Nanobody Design Against a Rhodobacterales Acylphosphatase

Target, acylphosphatase from Rhodobacterales (possibly one domain of a longer protein): MTRAADPDPFRPAGAVPLLITGSLADDGFLDWIRHRAGVLDLQAEIRRLSPTAIRVTVAGPDPLIWAMEAACSLGPAGVLVEDIAREPRQ
Starting binder, a nanobody of 118 residues: QVQLVETGGGLVQAGGSLRLSCATSGFPFTQDLFGWYRQAPGKERELVASILGNGYKKYADSVKGRFTISRDNAKNTISLEMNSLKPDDTAVYYCNIFDLESLKFLNWGQGTQVTVSS

Co-folded model of the target and the binder:
């Protein structure tokens, strides 16, 4: 894999609320999400709604938001993600 | 160095079908997100469909029910079957691989043009 990359063809999208549902009570999961968003240089606000629901509002290039969604769907050990839905923007 | 080559584009009438193919060379198979993206002139590149290494698939709302992504690990190919094509599907289509561990895309290829006439 080359170290040089093509210029980024993406432009930042507005904030996208992602509703993650499943068995999500694990204490480390919020920090895991925060870490991945940071590596992708995405702005993220994370709010636990319940042991089975977390809202992650992300802003950045759309393909990276999809990549974040894919990463979250796999999750770390200790959680089971059953669904991730993009909520309507407010 | 992993390379991506898109093929299968062309001119087709509305309602028609095309099958795009993405050949990869030597890519590792664990924790990869394989995706098809498209970019029309003057627009942002957008996700069309993606498939994870475990087979889980995701589609943009605009193509659900019409497009199907598939992965053939033995042949190192990713395919996009496009049915019921519409003029709004006109774009250059790109495949890419996002490494979920390093959190990086590979270098983008040239893409393949899909043009849907009314």
């Amino acid at each position: 894999m080359t170290r040089a990359a093509d210029p980024d063809p993406f432009r930042p999208a507005g904030a996208v609320p992602l509703l993650i549902t499943g068995s999500l009570a694990d204490d480390g999961f919020l920090d895991w999400i925060r870490h991945r968003a940071g590596v992708l240089d995405l702005q993220a606000e994370i709010r636990r709604l319940s042991p089975t629901a977390i809202r992650v509002t992300v802003a950045g290039p759309d393909p990276l938001i999809w990549a974040m969604e894919a990463a979250c769907s796999l999750g770390p050990a200790g959680v089971l993600v059953e669904d991730i839905a993009r909520e309507p923007r407010q | 160095q992993v390379q991506l080559v898109e093929t299968g584009g062309g001119l087709v009438q509305a309602g028609g079908s095309l099958r795009l193919s993405c050949a990869t060379s030597g890519f590792p198979f664990t924790q990869d997100l394989f995706g098809w993206y498209r970019q029309a002139p003057g627009k942002e590149r957008e996700l069309v469909a993606s498939i994870l290494g475990n087979g889980y698939k995701k589609y943009a709302d605009s193509v659900k029910g019409r497009f199907t992504i598939s992965r053939d690990n033995a042949k190192n190919t990713i395919s996009l079957e496009m049915n019921s094509l519409k003029p709004d599907d006109t774009a250059v289509y790109y495949c890419n691989i996002f490494d979920l561990e390093s959190l990086k895309f590979l270098n983008w290829g040239q893409g393949t043009q899909v043009t849907v006439s009314s």

Acylphosphatases are small enzymes that hydrolyse acyl phosphates. The site considered here is mostly helical. One stretch of the target offers Arg36, Val39 and Leu40; a second runs from Pro63 to Leu74 and includes Leu64, Trp66, Ala67, Glu69, Ala70, Ala71 and Ser73. Strand residues Ile84 and Arg86 and loop residues Phe10 and Arg11 complete it. The surface is therefore largely nonpolar, with a few charges set around it.

Residues are numbered sequentially along each chain, not by an antibody scheme. Every structure and every effect on binding described below is computed; none has been measured at the bench. For the starting nanobody, the model finds no trustworthy placement on the target, so its contacts cannot be read. Each mutant is compared with the parent, the best design so far.

1. The first edit is Lys58Arg, in CDR2 of the binder. The mutant is level with the parent in silico, and the parent stays. Both side chains are positively charged, and arginine is the larger. Neither version has a dependable predicted placement, so the contacts cannot say what residue 58 does here.

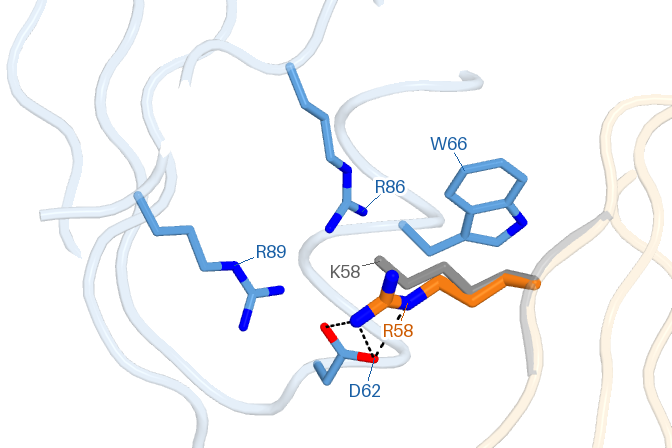
Close-up of Lys58Arg, with the old side chain gray, the new one orange and the target's Asp62, Trp66, Arg86 and Arg89 blue; the old binder is laid onto the new pose. Throughout, dashed lines are the polar contacts of just the one model drawn; some don't hold up in repeat predictions, and the text doesn't count them.

2. Three edits come together: Asn54Leu in CDR2, plus Leu103Ile and Phe105Lys in CDR3. This mutant is a poorer predicted binder, so the parent is kept. The edits swap a polar side chain for a greasy one, reshape a second, and replace an aromatic ring with a positive charge. With no reliable placement before or after, the drop cannot be assigned to any of them.

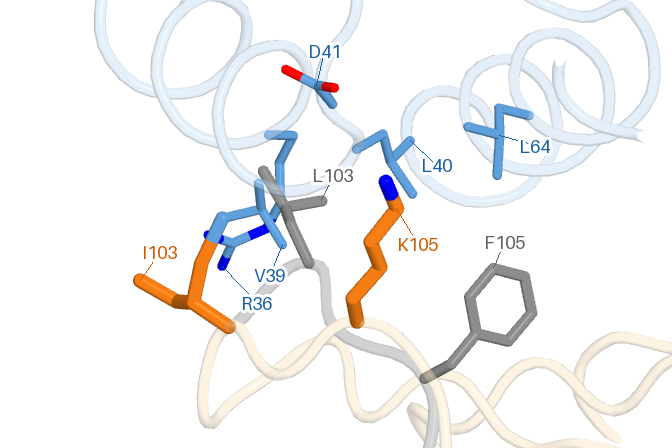
Close-up of Leu103Ile and Phe105Lys beside the target's Arg36, Val39, Leu40, Asp41 and Leu64, with the old binder laid onto the new pose.

3. The next mutant combines Tyr56Phe + Lys58Arg in CDR2 with Leu103Ala in CDR3. It outperforms the parent in silico by a wide margin and becomes the new parent, carrying all three edits forward. The model now settles on a clear interface. Binder Phe56 lies against target Glu69, Ala70 and Ser73; Arg58 touches Trp66 and forms a salt bridge with Glu69, although it also sits near the like-charged Arg86; Ala103 rests on Val39. The Arg58–Glu69 charge pair probably helps, but Lys58Arg alone changed nothing in the starting design, so the gain belongs to the combination.

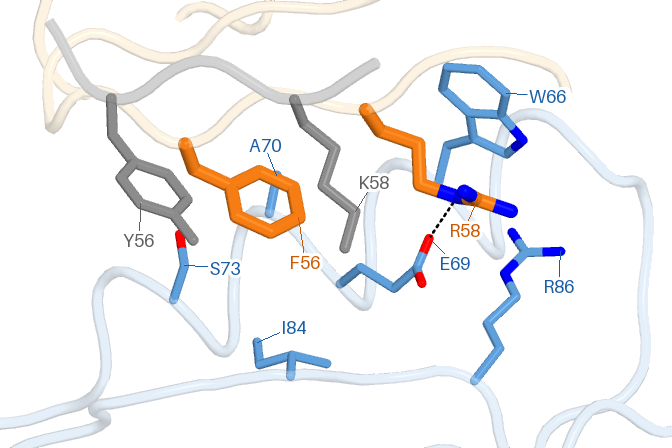
Close-up of Lys58Arg and Tyr56Phe with the target's Trp66, Glu69, Ala70, Ser73, Ile84 and Arg86.

4. One edit falls in each loop: Leu33Glu in CDR1, Leu52Met in CDR2 and Ala103Gly in CDR3. The mutant is a far poorer predicted binder, and the parent stays. In the parent, Leu33 covers target Ala67 and Ala70, Leu52 covers Ala70 and Leu74, and Ala103 meets Val39. The mutant has no reliable interface. A likely contributor is the negative charge of Glu33, poorly suited to a patch of alanines, but the three edits are not separated.

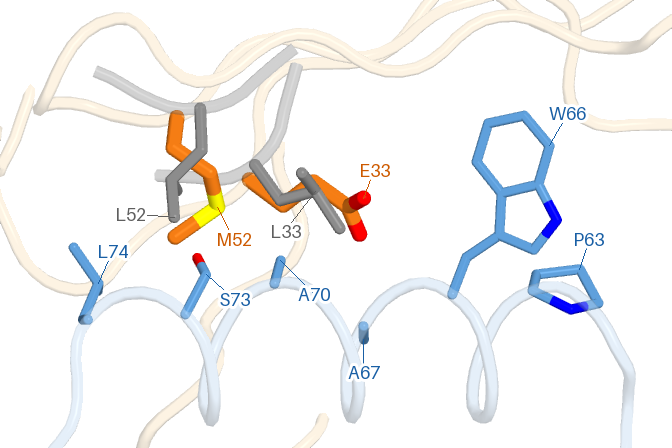
Close-up of Leu52Met and Leu33Glu with the target's Pro63, Trp66, Ala67, Ala70, Ser73 and Leu74.

5. Here the edits are Leu33Ile in CDR1 and Leu100Gln in CDR3. Together they underperform the parent badly in silico, so neither is kept. Parent Leu100 touches target Ala67 and Ala71, while its backbone hydrogen bonds to Arg36; Leu33 lies on Ala67 and Ala70. The dependable placement disappears in the mutant. Glutamine's polar side chain probably suits the alanines less well than leucine's, though the isoleucine may also matter.

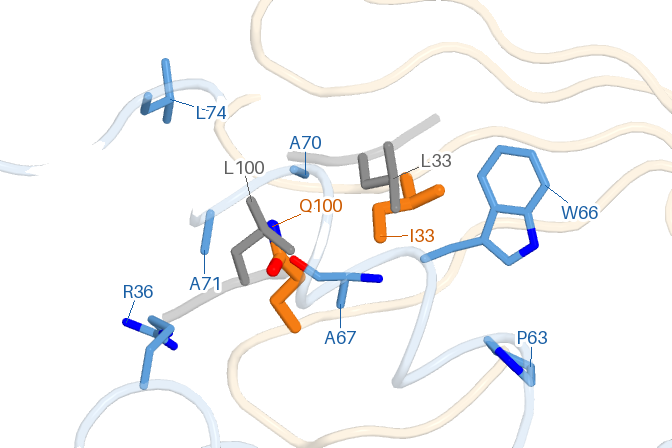
Close-up of Leu100Gln and Leu33Ile with the target's Arg36, Pro63, Trp66, Ala67, Ala70, Ala71 and Leu74.

6. Two CDR2 edits, Leu52Ile + Asn54Asp, make the next mutant. It is a poorer predicted binder than the parent, which remains in place. Ile52 keeps Leu52's contacts with target Ala70 and Leu74. The visible change is at residue 54: in the parent, the Asn54 side chain hydrogen bonds to both the backbone and the side chain of Ser73 and touches Leu74, whereas Asp54 holds nothing steadily. Framework residue Ala60 also loses Trp66. The exchange of a neutral amide for a negative charge is a reasonable suspect, but the pair was tested only together.

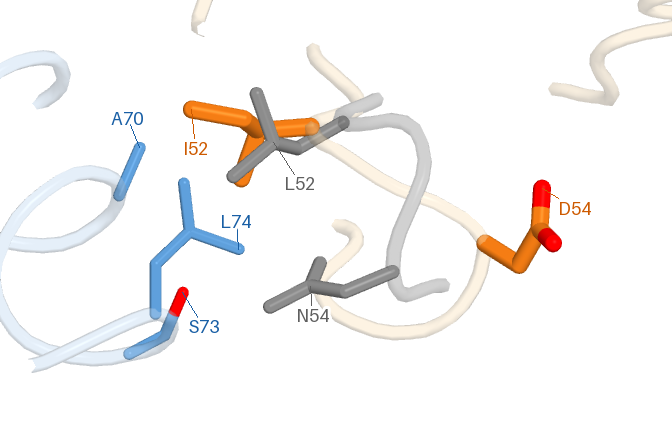
Close-up of Leu52Ile and Asn54Asp with the target's Ala70, Ser73 and Leu74.

7. This mutant carries Tyr59Phe in CDR2 and Ala103Ser in CDR3. It is a far poorer predicted binder, and the parent is retained. One edit removes a hydroxyl and the other adds one. Parent Tyr59 only grazes target Trp66, and Ala103 makes a small nonpolar contact with Val39. The model loses its clear interface in the mutant, yet such modest contacts do not explain so large a fall.

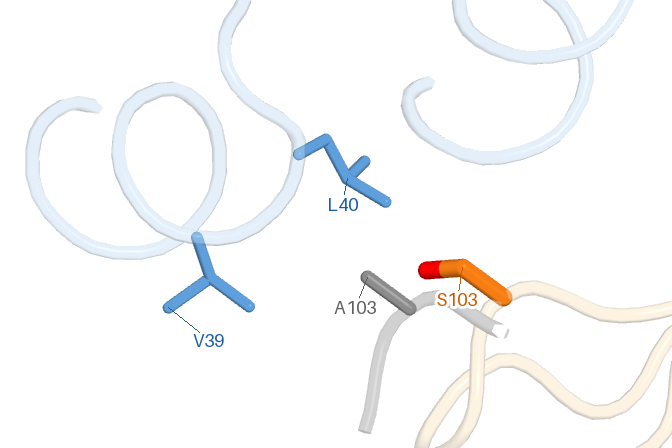
Close-up of Ala103Ser with the target's Val39 and Leu40.

8. The edits are Asp32Arg in CDR1 and Leu100Phe + Asn107Leu in CDR3. In silico the mutant falls far behind the parent, which stays. Asp32 and Asn107 have no lasting contact with the target in the parent, while Leu100 sits on Ala67 and Ala71 with its backbone bonded to Arg36. No trustworthy placement survives. Phenylalanine may be too bulky for Leu100's place, but the reversed charge at residue 32 and the greasier residue 107 came along with it.

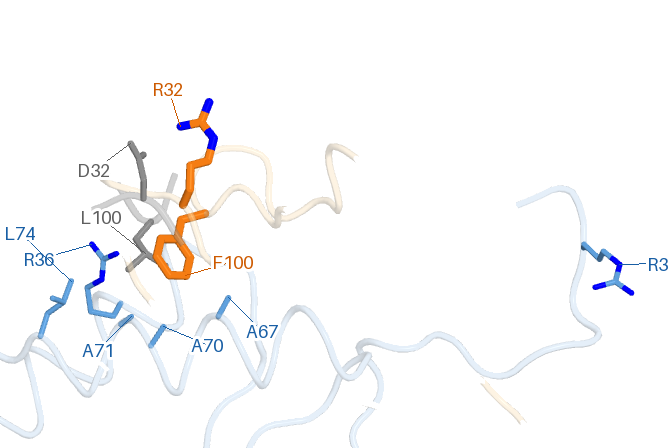
Close-up of Leu100Phe and Asp32Arg with the target's Arg3, Arg36, Ala67, Ala70, Ala71 and Leu74.

9. Leu52Gln in CDR2 is paired with Leu100Phe in CDR3. The result is a far poorer predicted binder, and the parent does not change. Leu52 normally covers target Ala70 and Leu74, next to the area that Leu100 fills over Ala67 and Ala71. Both contact sets vanish with the clear placement. Glutamine offers a polar group to a nonpolar surface, a plausible handicap, but this pair cannot show how much each edit costs.

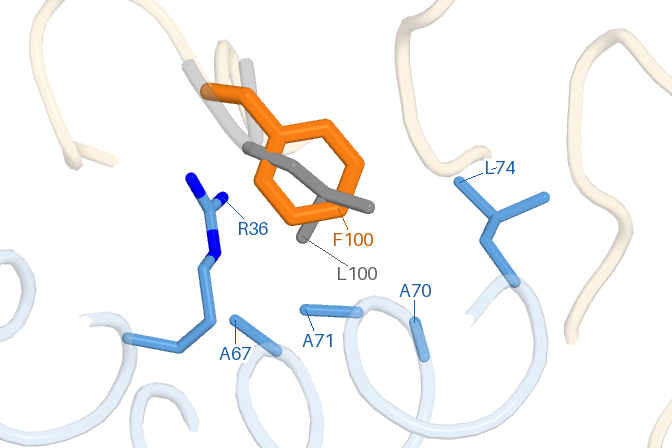
Close-up of Leu100Phe with the target's Arg36, Ala67, Ala70, Ala71 and Leu74.

10. Phe56Gln in CDR2 now joins Leu100Phe in CDR3. Again the mutant underperforms the parent by a wide margin in silico, and the parent stands. Phe56 contributes an aromatic face against target Glu69, Ala70 and Ser73; glutamine has no ring to replace it. That loss may weaken the interface, which the model can no longer place dependably. Leu100's contacts go too, so the blame remains shared.

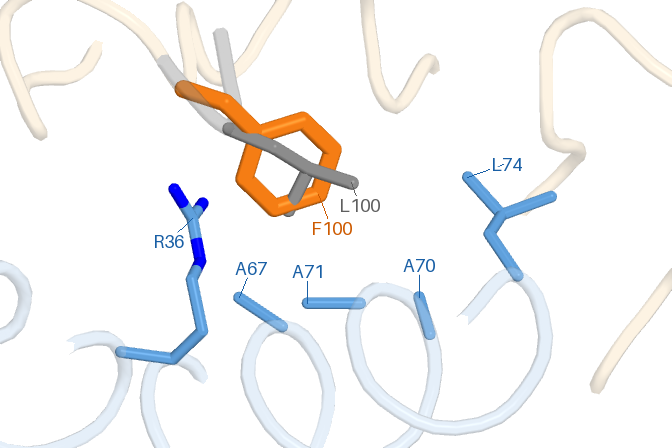
Close-up of Leu100Phe in this second pairing, with the target's Arg36, Ala67, Ala70, Ala71 and Leu74.

11. Both edits are in CDR2: Leu52Ile + Phe56Ile. The mutant is a poorer predicted binder, so the parent is kept. This time a readable interface remains. Ile52 still touches target Ala70 but loses Leu74, and Ile56 retains only a faint contact with Ser73, where Phe56 also met Glu69 and Ala70. The unedited Asn54 loses its hydrogen bonds to Ser73, and Leu33 loses Ala70, while Ala103 gains Leu40. Isoleucine's smaller, non-aromatic side chain probably covers less at residue 56, though the effect of Leu52Ile is not isolated.

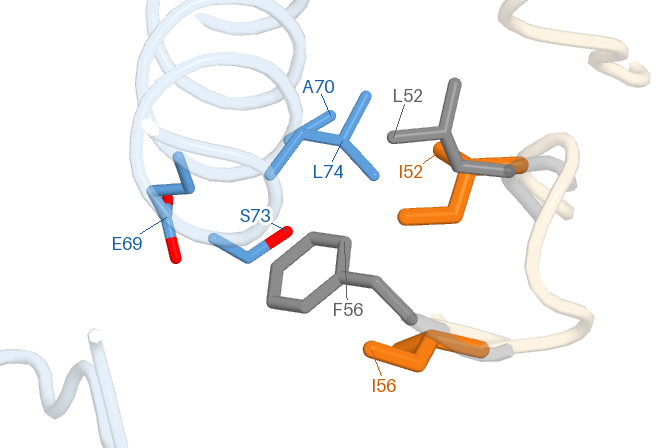
Close-up of Leu52Ile and Phe56Ile with the target's Glu69, Ala70, Ser73 and Leu74.

12. Gln31Arg in CDR1 is combined with Phe98Tyr + Leu100Gln in CDR3. This is a far poorer predicted binder than the parent, which carries on. Gln31 brushes target Leu74 only lightly. Phe98, by contrast, reaches Leu40, Leu64 and Ala67, beside Leu100's own contacts. The mutant has no dependable interface. Tyrosine keeps the ring but adds a hydroxyl, and glutamine adds polarity; either could fit this greasy surface less well, and the test does not separate them.

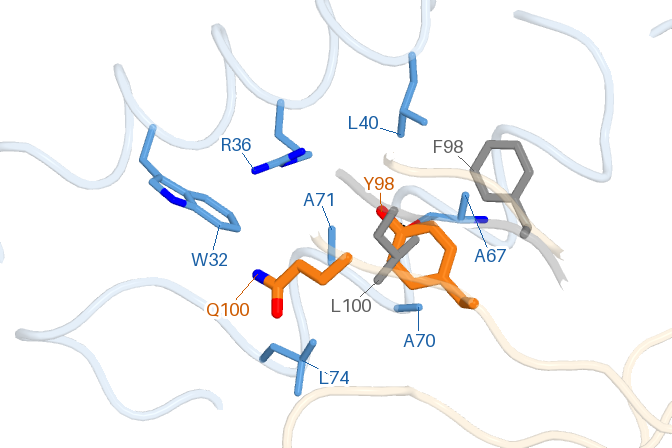
Close-up of Leu100Gln and Phe98Tyr with the target's Trp32, Arg36, Leu40, Ala67, Ala70, Ala71 and Leu74.

13. A single CDR3 edit, Phe105Arg, is tested. The mutant is a better predicted binder and becomes the new parent, carrying Arg105 forward. Phe105 had touched target Phe10, a ring-to-ring neighbourhood, whereas Arg105 makes only slight contact with Arg3. The new side chain is charged, flexible and near another positive charge, so the listed contacts do not explain the improvement.

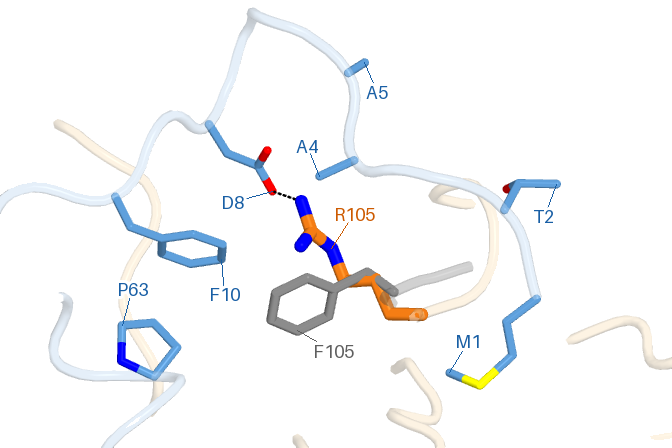
Close-up of Phe105Arg with the target's Met1, Thr2, Ala4, Ala5, Asp8, Phe10 and Pro63.

14. The edits are Leu33Gly in CDR1 and Phe56Leu in CDR2. The mutant is a far poorer predicted binder, and the parent remains. Glycine removes the side chain that covers target Ala67 and Ala70; leucine replaces the ring that meets Glu69, Ala70 and Ser73. With no trustworthy placement left, a loss of nonpolar coverage is the likely theme, shared between two edits.

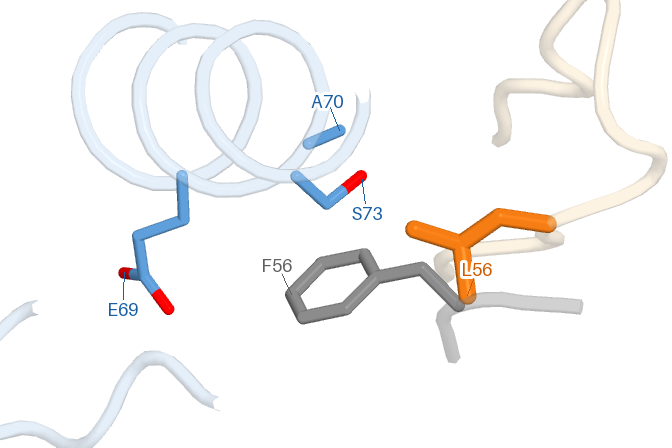
Close-up of Phe56Leu with the target's Glu69, Ala70 and Ser73.

15. Leu106Ser, in CDR3, stands alone. In silico the mutant matches the parent, which stays as it was. A greasy side chain becomes a small polar one, yet neither holds a steady contact with the target. That absence fits the lack of a noticeable effect.

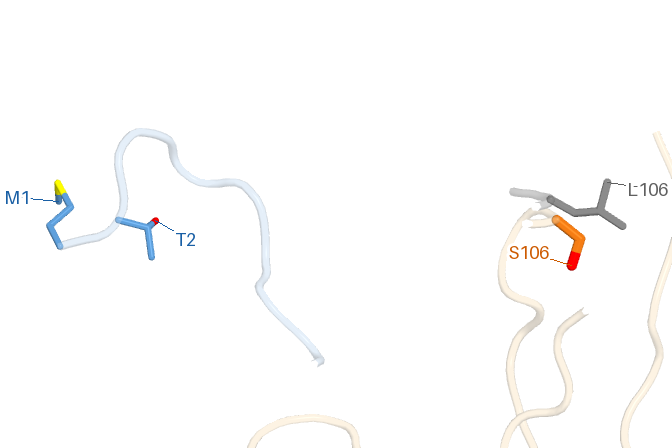
Close-up of Leu106Ser with the target's Met1 and Thr2.

16. Arg58Met in CDR2 accompanies Lys104Asn in CDR3. Together they give a far poorer predicted binder, so the parent keeps both original residues. Met58 still touches target Trp66 and Glu69 and gains Ala70, but an uncharged side chain cannot keep Arg58's salt bridge with Glu69. Asn54 also loses its bonds to Ser73, Phe56 loses Glu69, and residue 104 loses Met1. The missing charge pair is a likely contributor, not a proven sole cause.

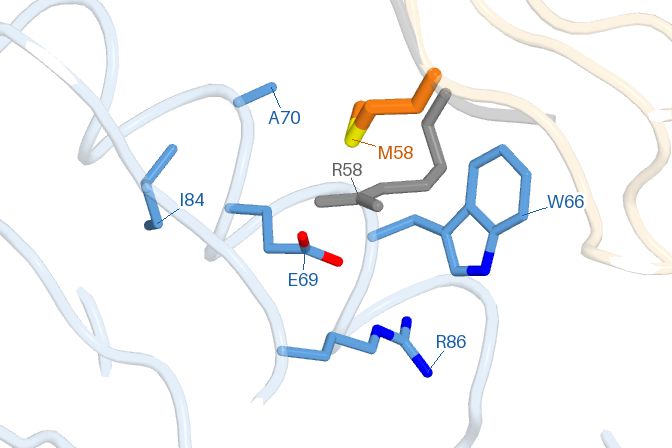
Close-up of Arg58Met with the target's Trp66, Glu69, Ala70, Ile84 and Arg86.

17. Leu52Phe, in CDR2, is another single edit. It is a far poorer predicted binder, and the parent stays. Leu52 rests on target Ala70 and Leu74; with phenylalanine, the model finds no dependable interface. Since nothing else changes, the loss belongs to this edit, and the ring's extra bulk is the probable reason.

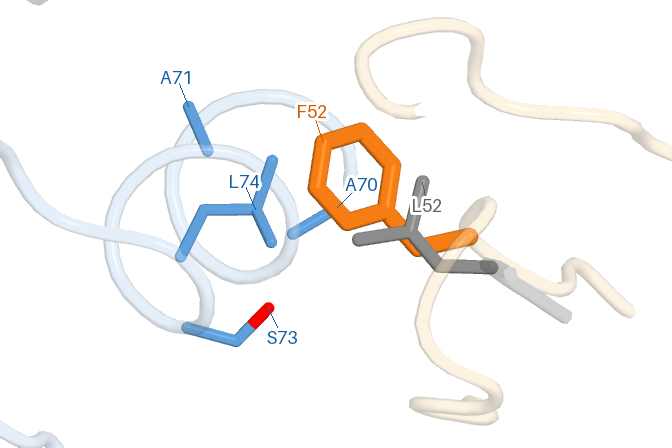
Close-up of Leu52Phe with the target's Ala70, Ala71, Ser73 and Leu74.

18. Thr30Ile in CDR1 is joined by Lys104Arg in CDR3. The mutant outperforms the parent in silico, and both edits are carried forward. Ile30 keeps Thr30's contact with target Leu74 and offers a greasier side chain, which may suit that leucine. Arg104 keeps the positive charge but loses Lys104's contact with Met1. The gain cannot be divided between the two.

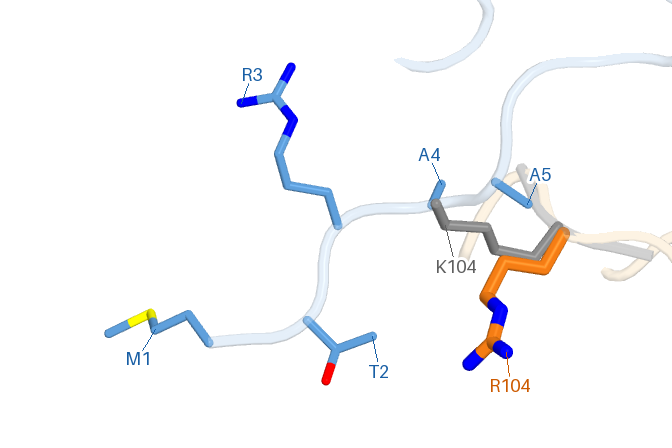
Close-up of Lys104Arg with the target's Met1, Thr2, Arg3, Ala4 and Ala5.

The overall best is this last mutant, a far better predicted binder than the starting design. It carries Thr30Ile + Tyr56Phe + Lys58Arg + Leu103Ala + Lys104Arg + Phe105Arg.

Final binder: QVQLVETGGGLVQAGGSLRLSCATSGFPFIQDLFGWYRQAPGKERELVASILGNGFKRYADSVKGRFTISRDNAKNTISLEMNSLKPDDTAVYYCNIFDLESARRLNWGQGTQVTVSS

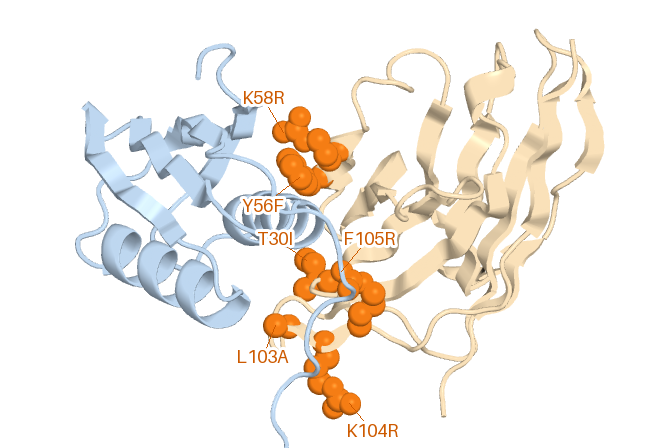
The whole final complex, with the target pale blue, the binder pale orange and the side chains that differ from the start shown as orange spheres.

What does this target want from a binder? The predictions favor a nonpolar core over its helices. Leucine at binder residue 52 has the firmest support: phenylalanine alone is far poorer there, and mutants with methionine, glutamine or isoleucine also lose ground, though always alongside other edits. Leucines at 33 and 100 and phenylalanines at 56 and 98 are favored too, as every mutant replacing them in the placed design does worse, but none of those replacements is tested alone.

Around that core, the predictions favor specific polar partners: Asn54 for Ser73, and Arg58 for Glu69. Arginine at 58 seems to need the right setting, since it made no difference by itself at the start. Small Ala103 suits the spot by Val39, with glycine and serine appearing only in poorer combinations. At the edge, Arg105 is favored over phenylalanine, residue 106 tolerates serine, and Ile30 with Arg104 is favored as a pair. What to avoid, on these predictions, is polarity, charge or extra bulk where leucines meet the alanine-rich helix, and the loss of the charge at residue 58.